# Side-chain replacements in a minibinder against an archaeal acylphosphatase

The target was an acylphosphatase from Methanococcales, a member of an enzyme family that hydrolyses acyl phosphates. The binding site ran along a helical stretch rich in nonpolar side chains and extended onto neighbouring strands and loops.

Target sequence: MATTYELKIHGIVQHVGFRDRIEDIGRGLGIDGVVYNYEDGTVRILANFDDEEIKEFFKKSIKFLEKKDNLIKIEEIEDRELKSHIEFPKGINRISADDLMELNKKLDEGVRYIKMIFGQMELMNEKLDRIIELLENKN

Starting binder, 91 residues: NIRITLNELLDELKQLKKKIKKSMKFYKLALAVYKVRAEDNDDDDDDDDDDDDDDIKIISFIKKAIKLFYKLYDLVSKVSKKVRRLLKMLA

This is the structural model for those sequences.
Amino acid sequence: MATTYELKIHGIVQHVGFRDRIEDIGRGLGIDGVVYNYEDGTVRILANFDDEEIKEFFKKSIKFLEKKDNLIKIEEIEDRELKSHIEFPKGINRISADDLMELNKKLDEGVRYIKMIFGQMELMNEKLDRIIELLENKN
Amino acid sequence: NIRITLNELLDELKQLKKKIKKSMKFYKLALAVYKVRAEDNDDDDDDDDDDDDDDIKIISFIKKAIKLFYKLYDLVSKVSKKVRRLLKMLA
């Protein structure tokens, strides 16, 4: 049974290509989650792990990045179990502060736009039903 | 030619389903981040101010958007099936 954890990674980890490396590791290990820069200078990962062994291997894989890339320095990797289970899209995917800010600005507009598309699709669905009926009745 | 037009519509519906999935993916990731932020703020202190309320409002909107995307995805799938039925009837 998968448990959701937050990892907090301290060091020189922002703006050095670190999140790209995390995405690659997650893809290789089949881990689902999200990775993002936090305002305190850390990189945060929310992810599901089937067991402690997989989580520890993930942390070791991350720590090993220091040996592969001299721009990356990892002072500490904290982890904690979250109160609630979170489902993620497949893979570890990044999300940026700019994307979150843009979402915040457009939230009402986005919902209204989705409703408009939904209405257009319902109309199309009804027209297709009518066309099918007309074709069946001409036989 | 109506068959060409219907096949073009199927392709457009397929592309729309891809866009819906991509948007749902983004909204689900955003939901996870905001949920964790809301948990941290509840536990820490009495800041009095406002960031907590905004996070709760954003979470509610994101959940609503995800529900609408699921409903839209299902509807587009239904429309696609009807277009395929029309193509078979015209074959």

All structures and effects on binding described here came from calculation, and none was measured.

In the starting model, binder helix 1 laid L29, A32, V33 and V36 against the target's strands and loops. Binder helix 2 followed the target's helical stretch from L103 to E136. Each round made one or more replacements in the running best, initially this design, and these were carried forward only if predicted binding improved.

## Round 1: A32L and D43E

The helix 1 replacements A32L and D43E reduced predicted binding. Leucine 32 met the same target residues as alanine, I86 and F88, so its extra bulk found no new partner. Glutamate 43 lost the salt bridge that aspartate had made to target K83. Either crowding or the lost charge pair could have been responsible.

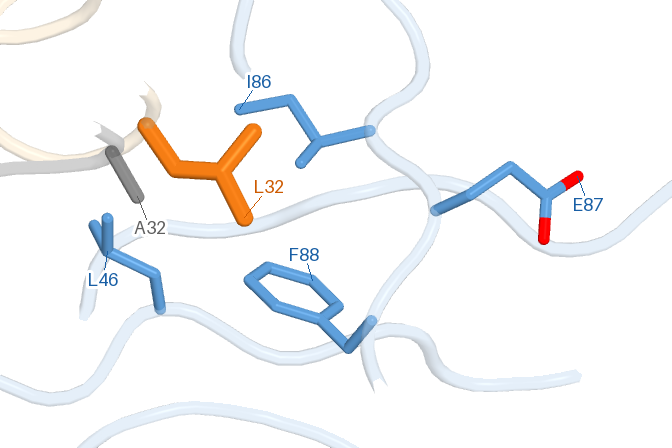
A32L beside target I86 and F88, with the old side chain in gray, the new one in orange and target residues in blue. Here and below, any dashes link polar atoms that lie close in one sampled model; the text follows the consensus of the predictions, so the two can differ.

## Round 2: L29E, L68N and K82R

The calculation strongly disfavored L29E, L68N and K82R. The binder could no longer be placed reliably, leaving only the old contacts as evidence. Binder L29 had rested on target V34, P89 and N93, L68 on target I114 and K115, and K82 had paired with target D129. Making two packed leucines polar was a plausible cause, although the arginine may have contributed.

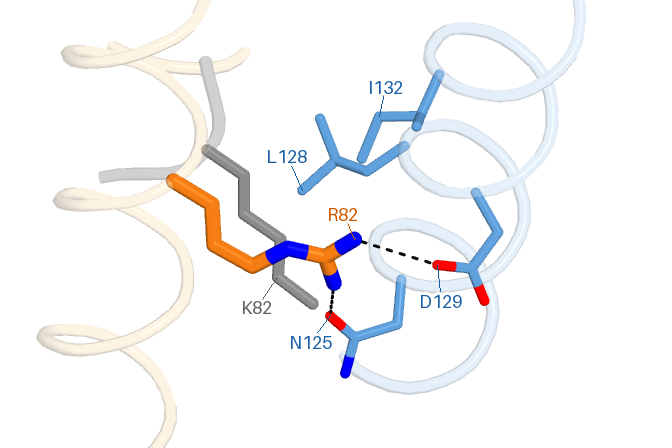
K82R with target N125, L128, D129 and I132.

## Round 3: M89L

Predicted binding was essentially unchanged by M89L, near the end of helix 2. Leucine kept methionine's contact with target I132 and exchanged target L135 for E136, suggesting that either nonpolar side chain could serve at this edge.

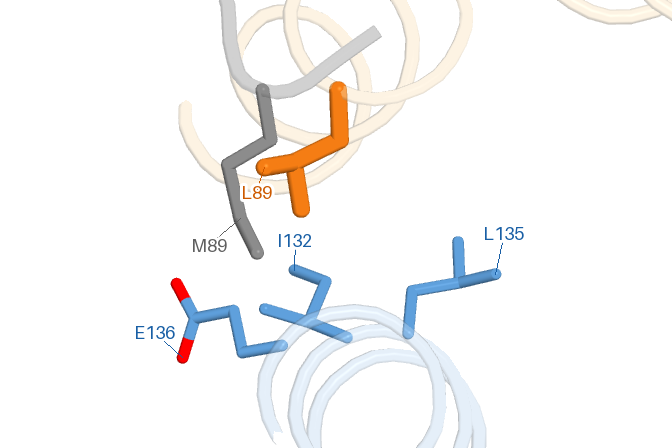
M89L with target I132, L135 and E136.

## Round 4: L68P

L68P, in helix 2, left predicted binding about the same. Leucine had lain against target I114 and K115, whereas proline only grazed V111 and I114. Proline usually destabilizes a helix, but new contacts from binder Y27 and A30 may have compensated.

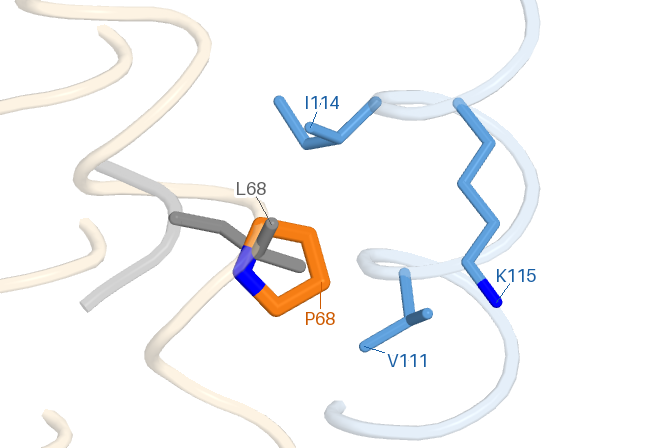
L68P with target V111, I114 and K115.

## Round 5: L13I and L29Y

Together, L13I and L29Y in helix 1 were disfavored by the calculation. Isoleucine 13 lost leucine's contact with target M121. Tyrosine 29 additionally reached target F88 and I95 and hydrogen-bonded to N93, but binder K25 lost its own bond to that asparagine. The added contacts apparently did not offset the losses.

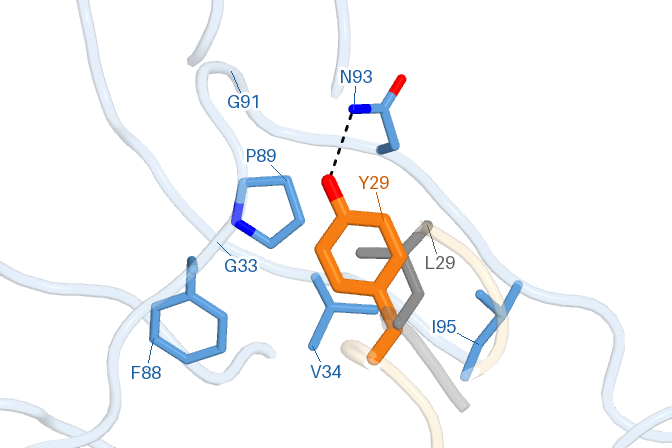
L29Y with target V34, F88, P89, N93 and I95.

## Round 6: K28M, R85Y and L86I

K28M, R85Y and L86I improved predicted binding, and all three entered the running best. In helix 1, methionine 28 lay on target P89 as lysine had. In helix 2, tyrosine 85 stayed against target I132 and replaced arginine's salt bridge to E136 with a hydrogen bond. Isoleucine 86 touched target L128, I131 and I132, where leucine had met only I131. Fuller coverage of this nonpolar patch may have helped, but no replacement was tested alone.

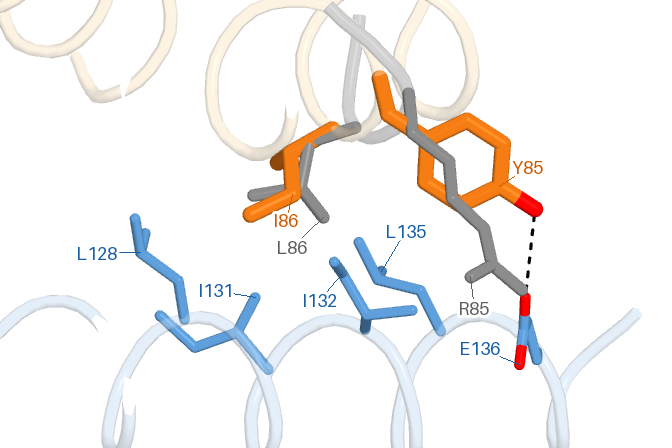
L86I and R85Y with target L128, I131, I132 and E136.

## Round 7: L9R, V33S and F61Y

Predicted binding was greatly reduced by L9R, V33S and F61Y. Arginine 9 gave up leucine's contact with target M124, and serine 33 only brushed target Y36, on which valine had rested. Tyrosine 61 kept target L107 but lost D108 and V111. Each replacement added polarity and removed packing, which probably accounted for the decline.

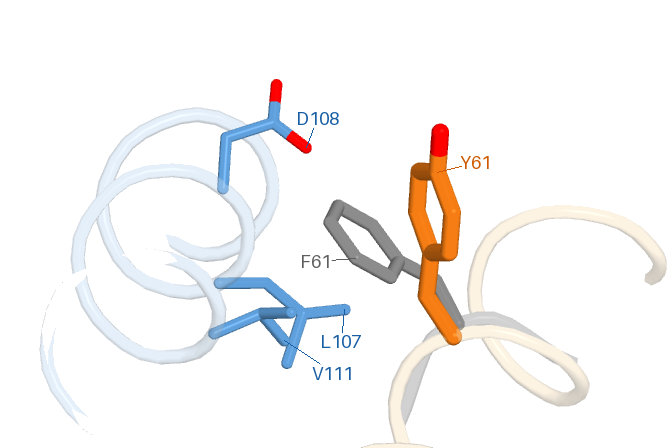
F61Y with target L107, D108 and V111.

## Round 8: L9I, K71H and K82E

The combination of L9I, K71H and K82E reduced predicted binding. Position 9 still met target M124, and position 71 lost only a glancing contact with target F118. Glutamate 82, however, forfeited lysine's salt bridge to target D129, its hydrogen bond to N125 and its packing against L128 and I132. Reversing the charge beside an aspartate was the likeliest cause.

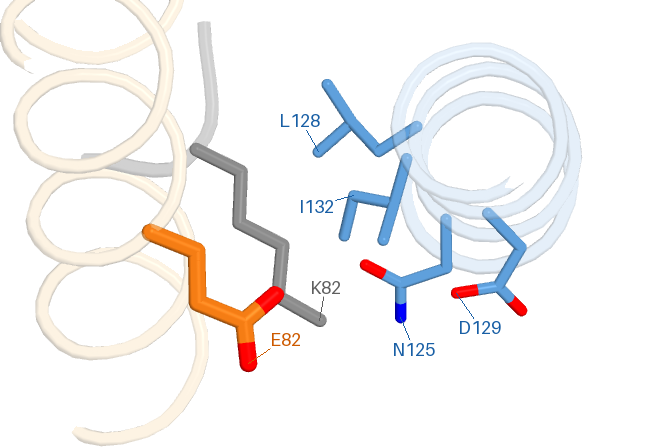
K82E with target N125, L128, D129 and I132.

## Round 9: Y27L and L72I

Y27L and L72I made little difference to predicted binding. Leucine 27 kept target L107 but lost tyrosine's contact with L103 and its hydrogen bond to the K106 backbone. Isoleucine 72 added target I114 and M121 to leucine's partners, I117 and F118. The two effects may have cancelled, or both may have been small.

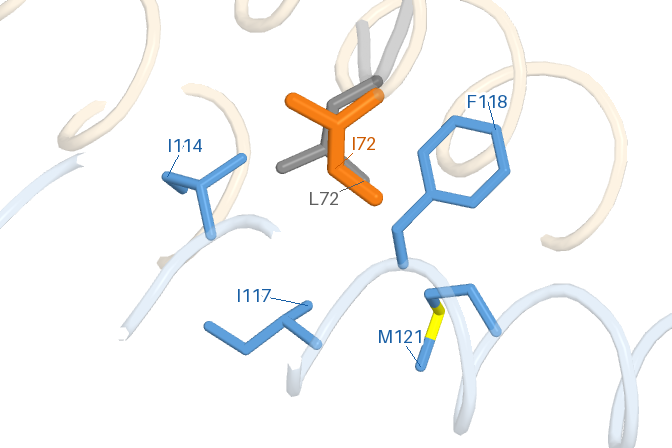
L72I with target I114, I117, F118 and M121.

## Round 10: V36A and F69Y

The calculation favored V36A and F69Y, and both were carried forward. Alanine 36 in helix 1 touched target L46, as valine had, and tyrosine 69 in helix 2 kept phenylalanine's place against target I114. These unchanged contacts did not explain the gain.

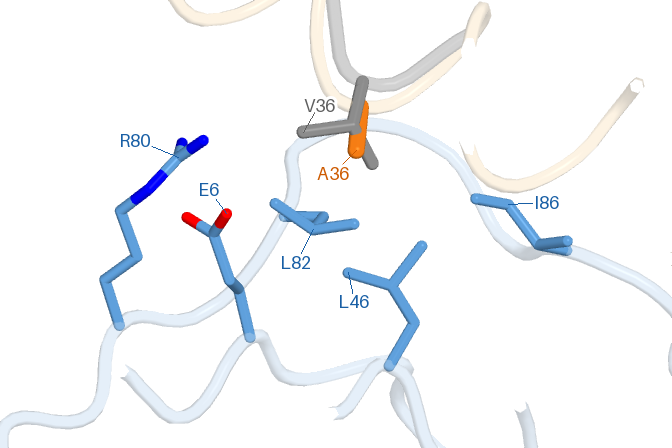
V36A with target L46, R80, L82 and I86.

## Round 11: Y69F, K71A and Y85R

With Y69F, K71A and Y85R, predicted binding was reduced. Binder positions 69 and 71 still met target I114 and F118, respectively, while arginine 85 restored a salt bridge to target E136 in place of tyrosine's hydrogen bond. One or both tyrosines may have been useful, but shortening K71 could also have caused the loss.

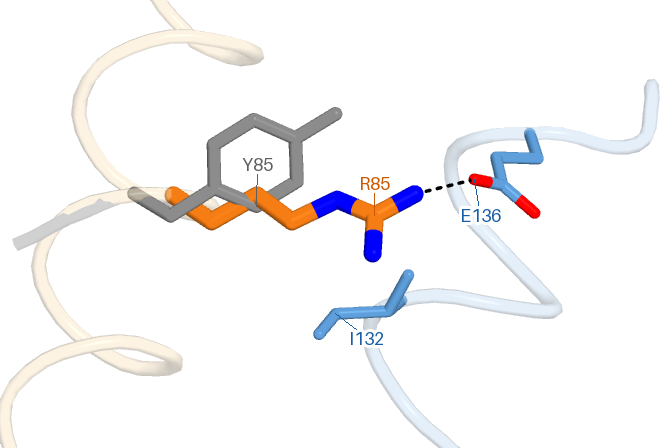
Y85R with target I132 and E136.

## Round 12: Y27F and E39D

The helix 1 pair Y27F and E39D was roughly neutral in the calculation. Lacking a hydroxyl, phenylalanine 27 lost the hydrogen bond to the target K106 backbone but kept the ring's packing. Aspartate 39 retained glutamate's bonds to the backbone of target K83 and S84, and traded a further bond to S84 for a salt bridge to R80.

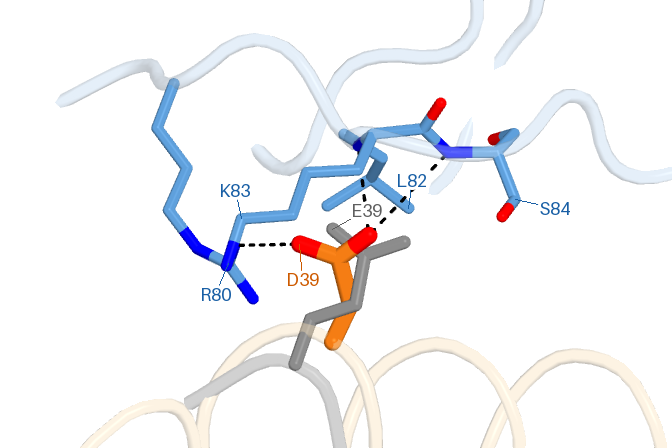
E39D with target R80, L82, K83 and S84.

## Round 13: L72W

On its own, L72W reduced predicted binding. Tryptophan kept leucine's contacts with target I114, I117 and F118 and added Y113. However, binder L16 parted from target I117, and binder I62 from target L107, suggesting that the large ring displaced packing elsewhere.

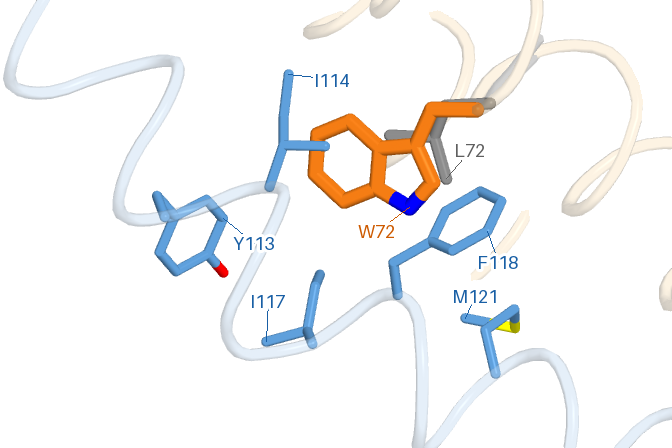
L72W with target Y113, I114, I117 and F118.

## Round 14: L72T

On its own, L72T improved predicted binding, and it joined the running best. Threonine touched target I114, I117 and F118, just as leucine had. Elsewhere, binder I20 reached target I114, F26 shifted from target I95 and D99 to L107, and Y27 bonded to the target L107 backbone. Since tryptophan was disfavored and isoleucine had been part of a neutral pair, a smaller side chain here may have let the helices settle more comfortably.

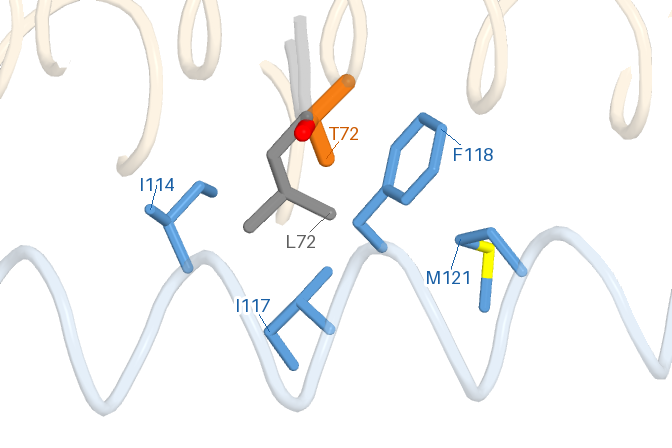
L72T with target I114, I117, F118 and M121.

## Round 15: Y27F and Y34M

Predicted binding held about steady after Y27F and Y34M. Phenylalanine 27 lost hydrogen bonds to the backbone of target L107 and V111 but still lay against both residues. Methionine 34 exchanged a hydrogen bond to target N104 for contact with L100. Nonpolar packing seemed able to stand in for these polar links.

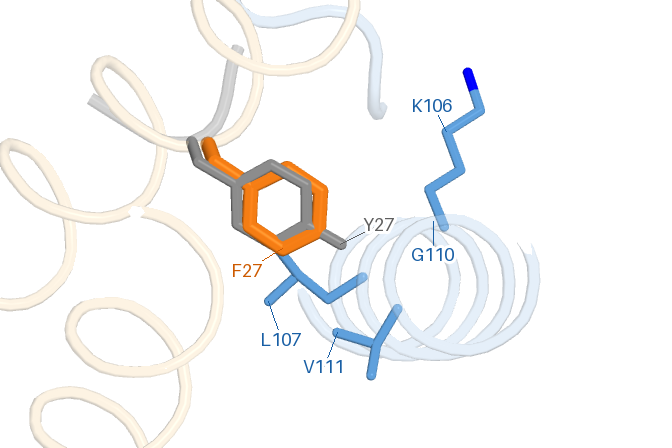
Y27F with target K106, L107, G110 and V111.

## Round 16: A32L and Y85L

A32L and Y85L were strongly disfavored by the calculation. Leucine 32 added target I86 to alanine's contact with F88. Leucine 85 stayed on target I132 but could not hydrogen-bond to E136. Both designs containing A32L had now fared worse, hinting at limited room, while tyrosine and arginine at 85 had each offered E136 a polar partner. The two explanations could not be separated.

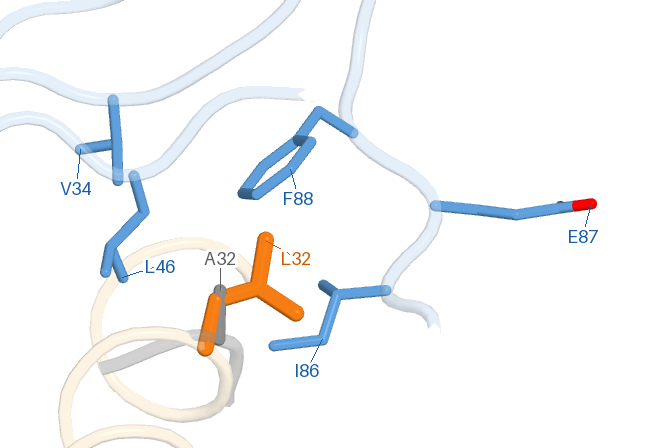
A32L with target V34, L46, I86 and F88.

## Round 17: E8N and Y70R

E8N in helix 1 and Y70R in helix 2 left predicted binding essentially unchanged. Neither position had a lasting contact with the target, before or after. Binder F26 and Y27 lost the links to target L107 gained in round 14, so those links were doubtful explanations for that improvement.

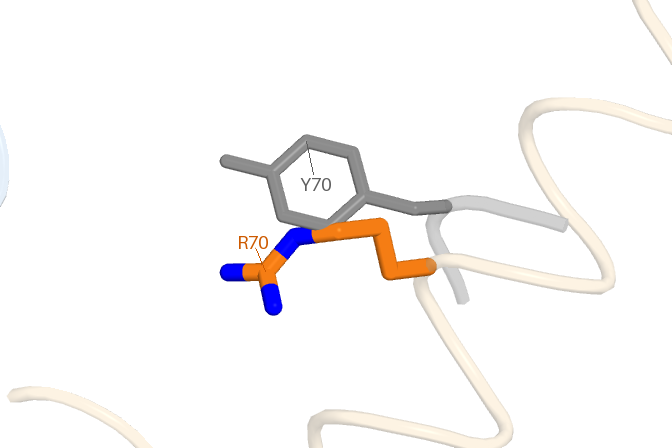
Y70R, with no target residue near enough to be drawn.

## Round 18: I62L, Y70R and M89L

The calculation showed no clear preference for or against I62L, Y70R and M89L. Leucine 62 added target L103 to isoleucine's contact with L107, and position 70 remained out of contact. Leucine 89 kept target L135 but lost E136. These exchanges preserved the nonpolar character of both contacts, which probably explained the tolerance.

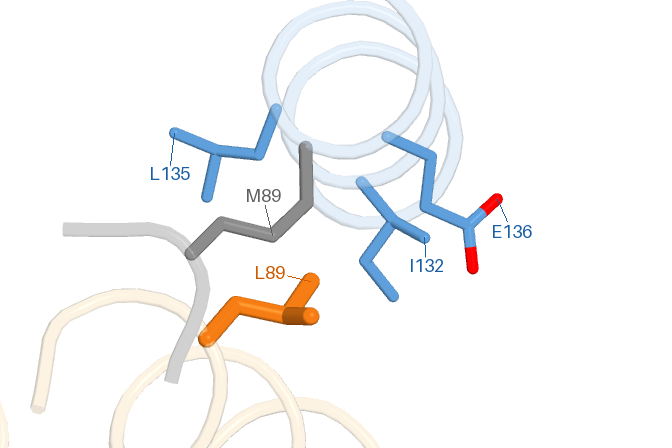
M89L beside target I132, L135 and E136.

## Round 19: I62L and M89L

When I62L and M89L were made without Y70R, predicted binding again stayed level with the running best. Both leucines made the same contacts as in round 18, supporting the inference that binder position 70 mattered little.

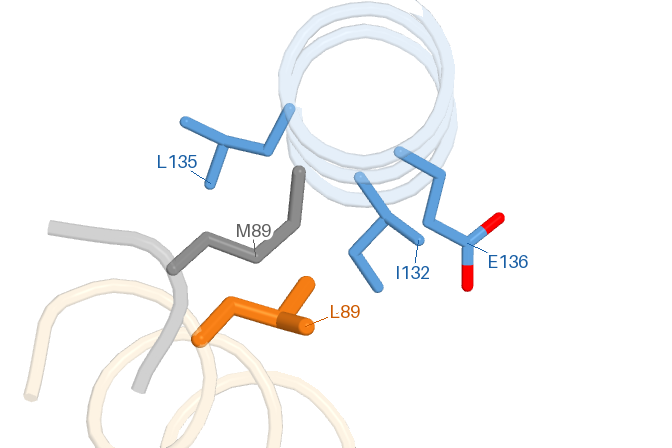
M89L near target I132, L135 and E136.

## The final design

The best design came from round 14 and carried K28M, V36A, F69Y, L72T, R85Y and L86I. Its predicted binding was greatly improved over the start, and its interface was modelled with confidence.

Final sequence: NIRITLNELLDELKQLKKKIKKSMKFYMLALAVYKARAEDNDDDDDDDDDDDDDDIKIISFIKKAIKLYYKTYDLVSKVSKKVRYILKMLA

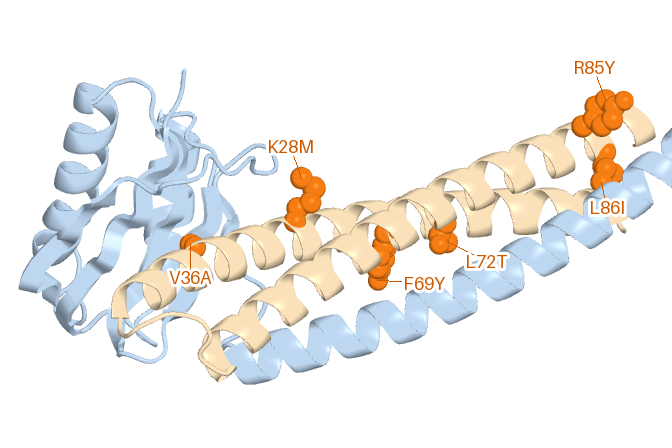
The final complex, with the target in pale blue, the binder in pale orange and side chains that differ from the start as orange spheres.

## What this target wants from a binder

The predictions favored a long, mostly nonpolar binder face. L29 and V33 covered the target's strands and loops, F61 covered target L107 and V111, and L9, L13, L75, V79 and I86 followed the target helix from F118 to L135. Polar partners bordered this face: a lysine at binder position 82 for target N125 and D129, a hydrogen-bonding side chain such as tyrosine at 85 for target E136, and acidic residues at 39, 40 and 43 near target R80 and K83.

Small side chains were preferred at binder position 72, where threonine gave the only improvement traced to a single replacement, and possibly at 32 and 36, both alanines. M28, A36, Y69, Y85 and I86 were favored only as members of groups. Positions 27, 34, 62 and 89 tolerated nonpolar alternatives.

The calculations argued against tryptophan at binder position 72. Less directly, because the replacements came in combinations, they also argued against leucine at 32 or 85, a negative charge at 82, and charged or more polar side chains at 9, 29, 33 and 61.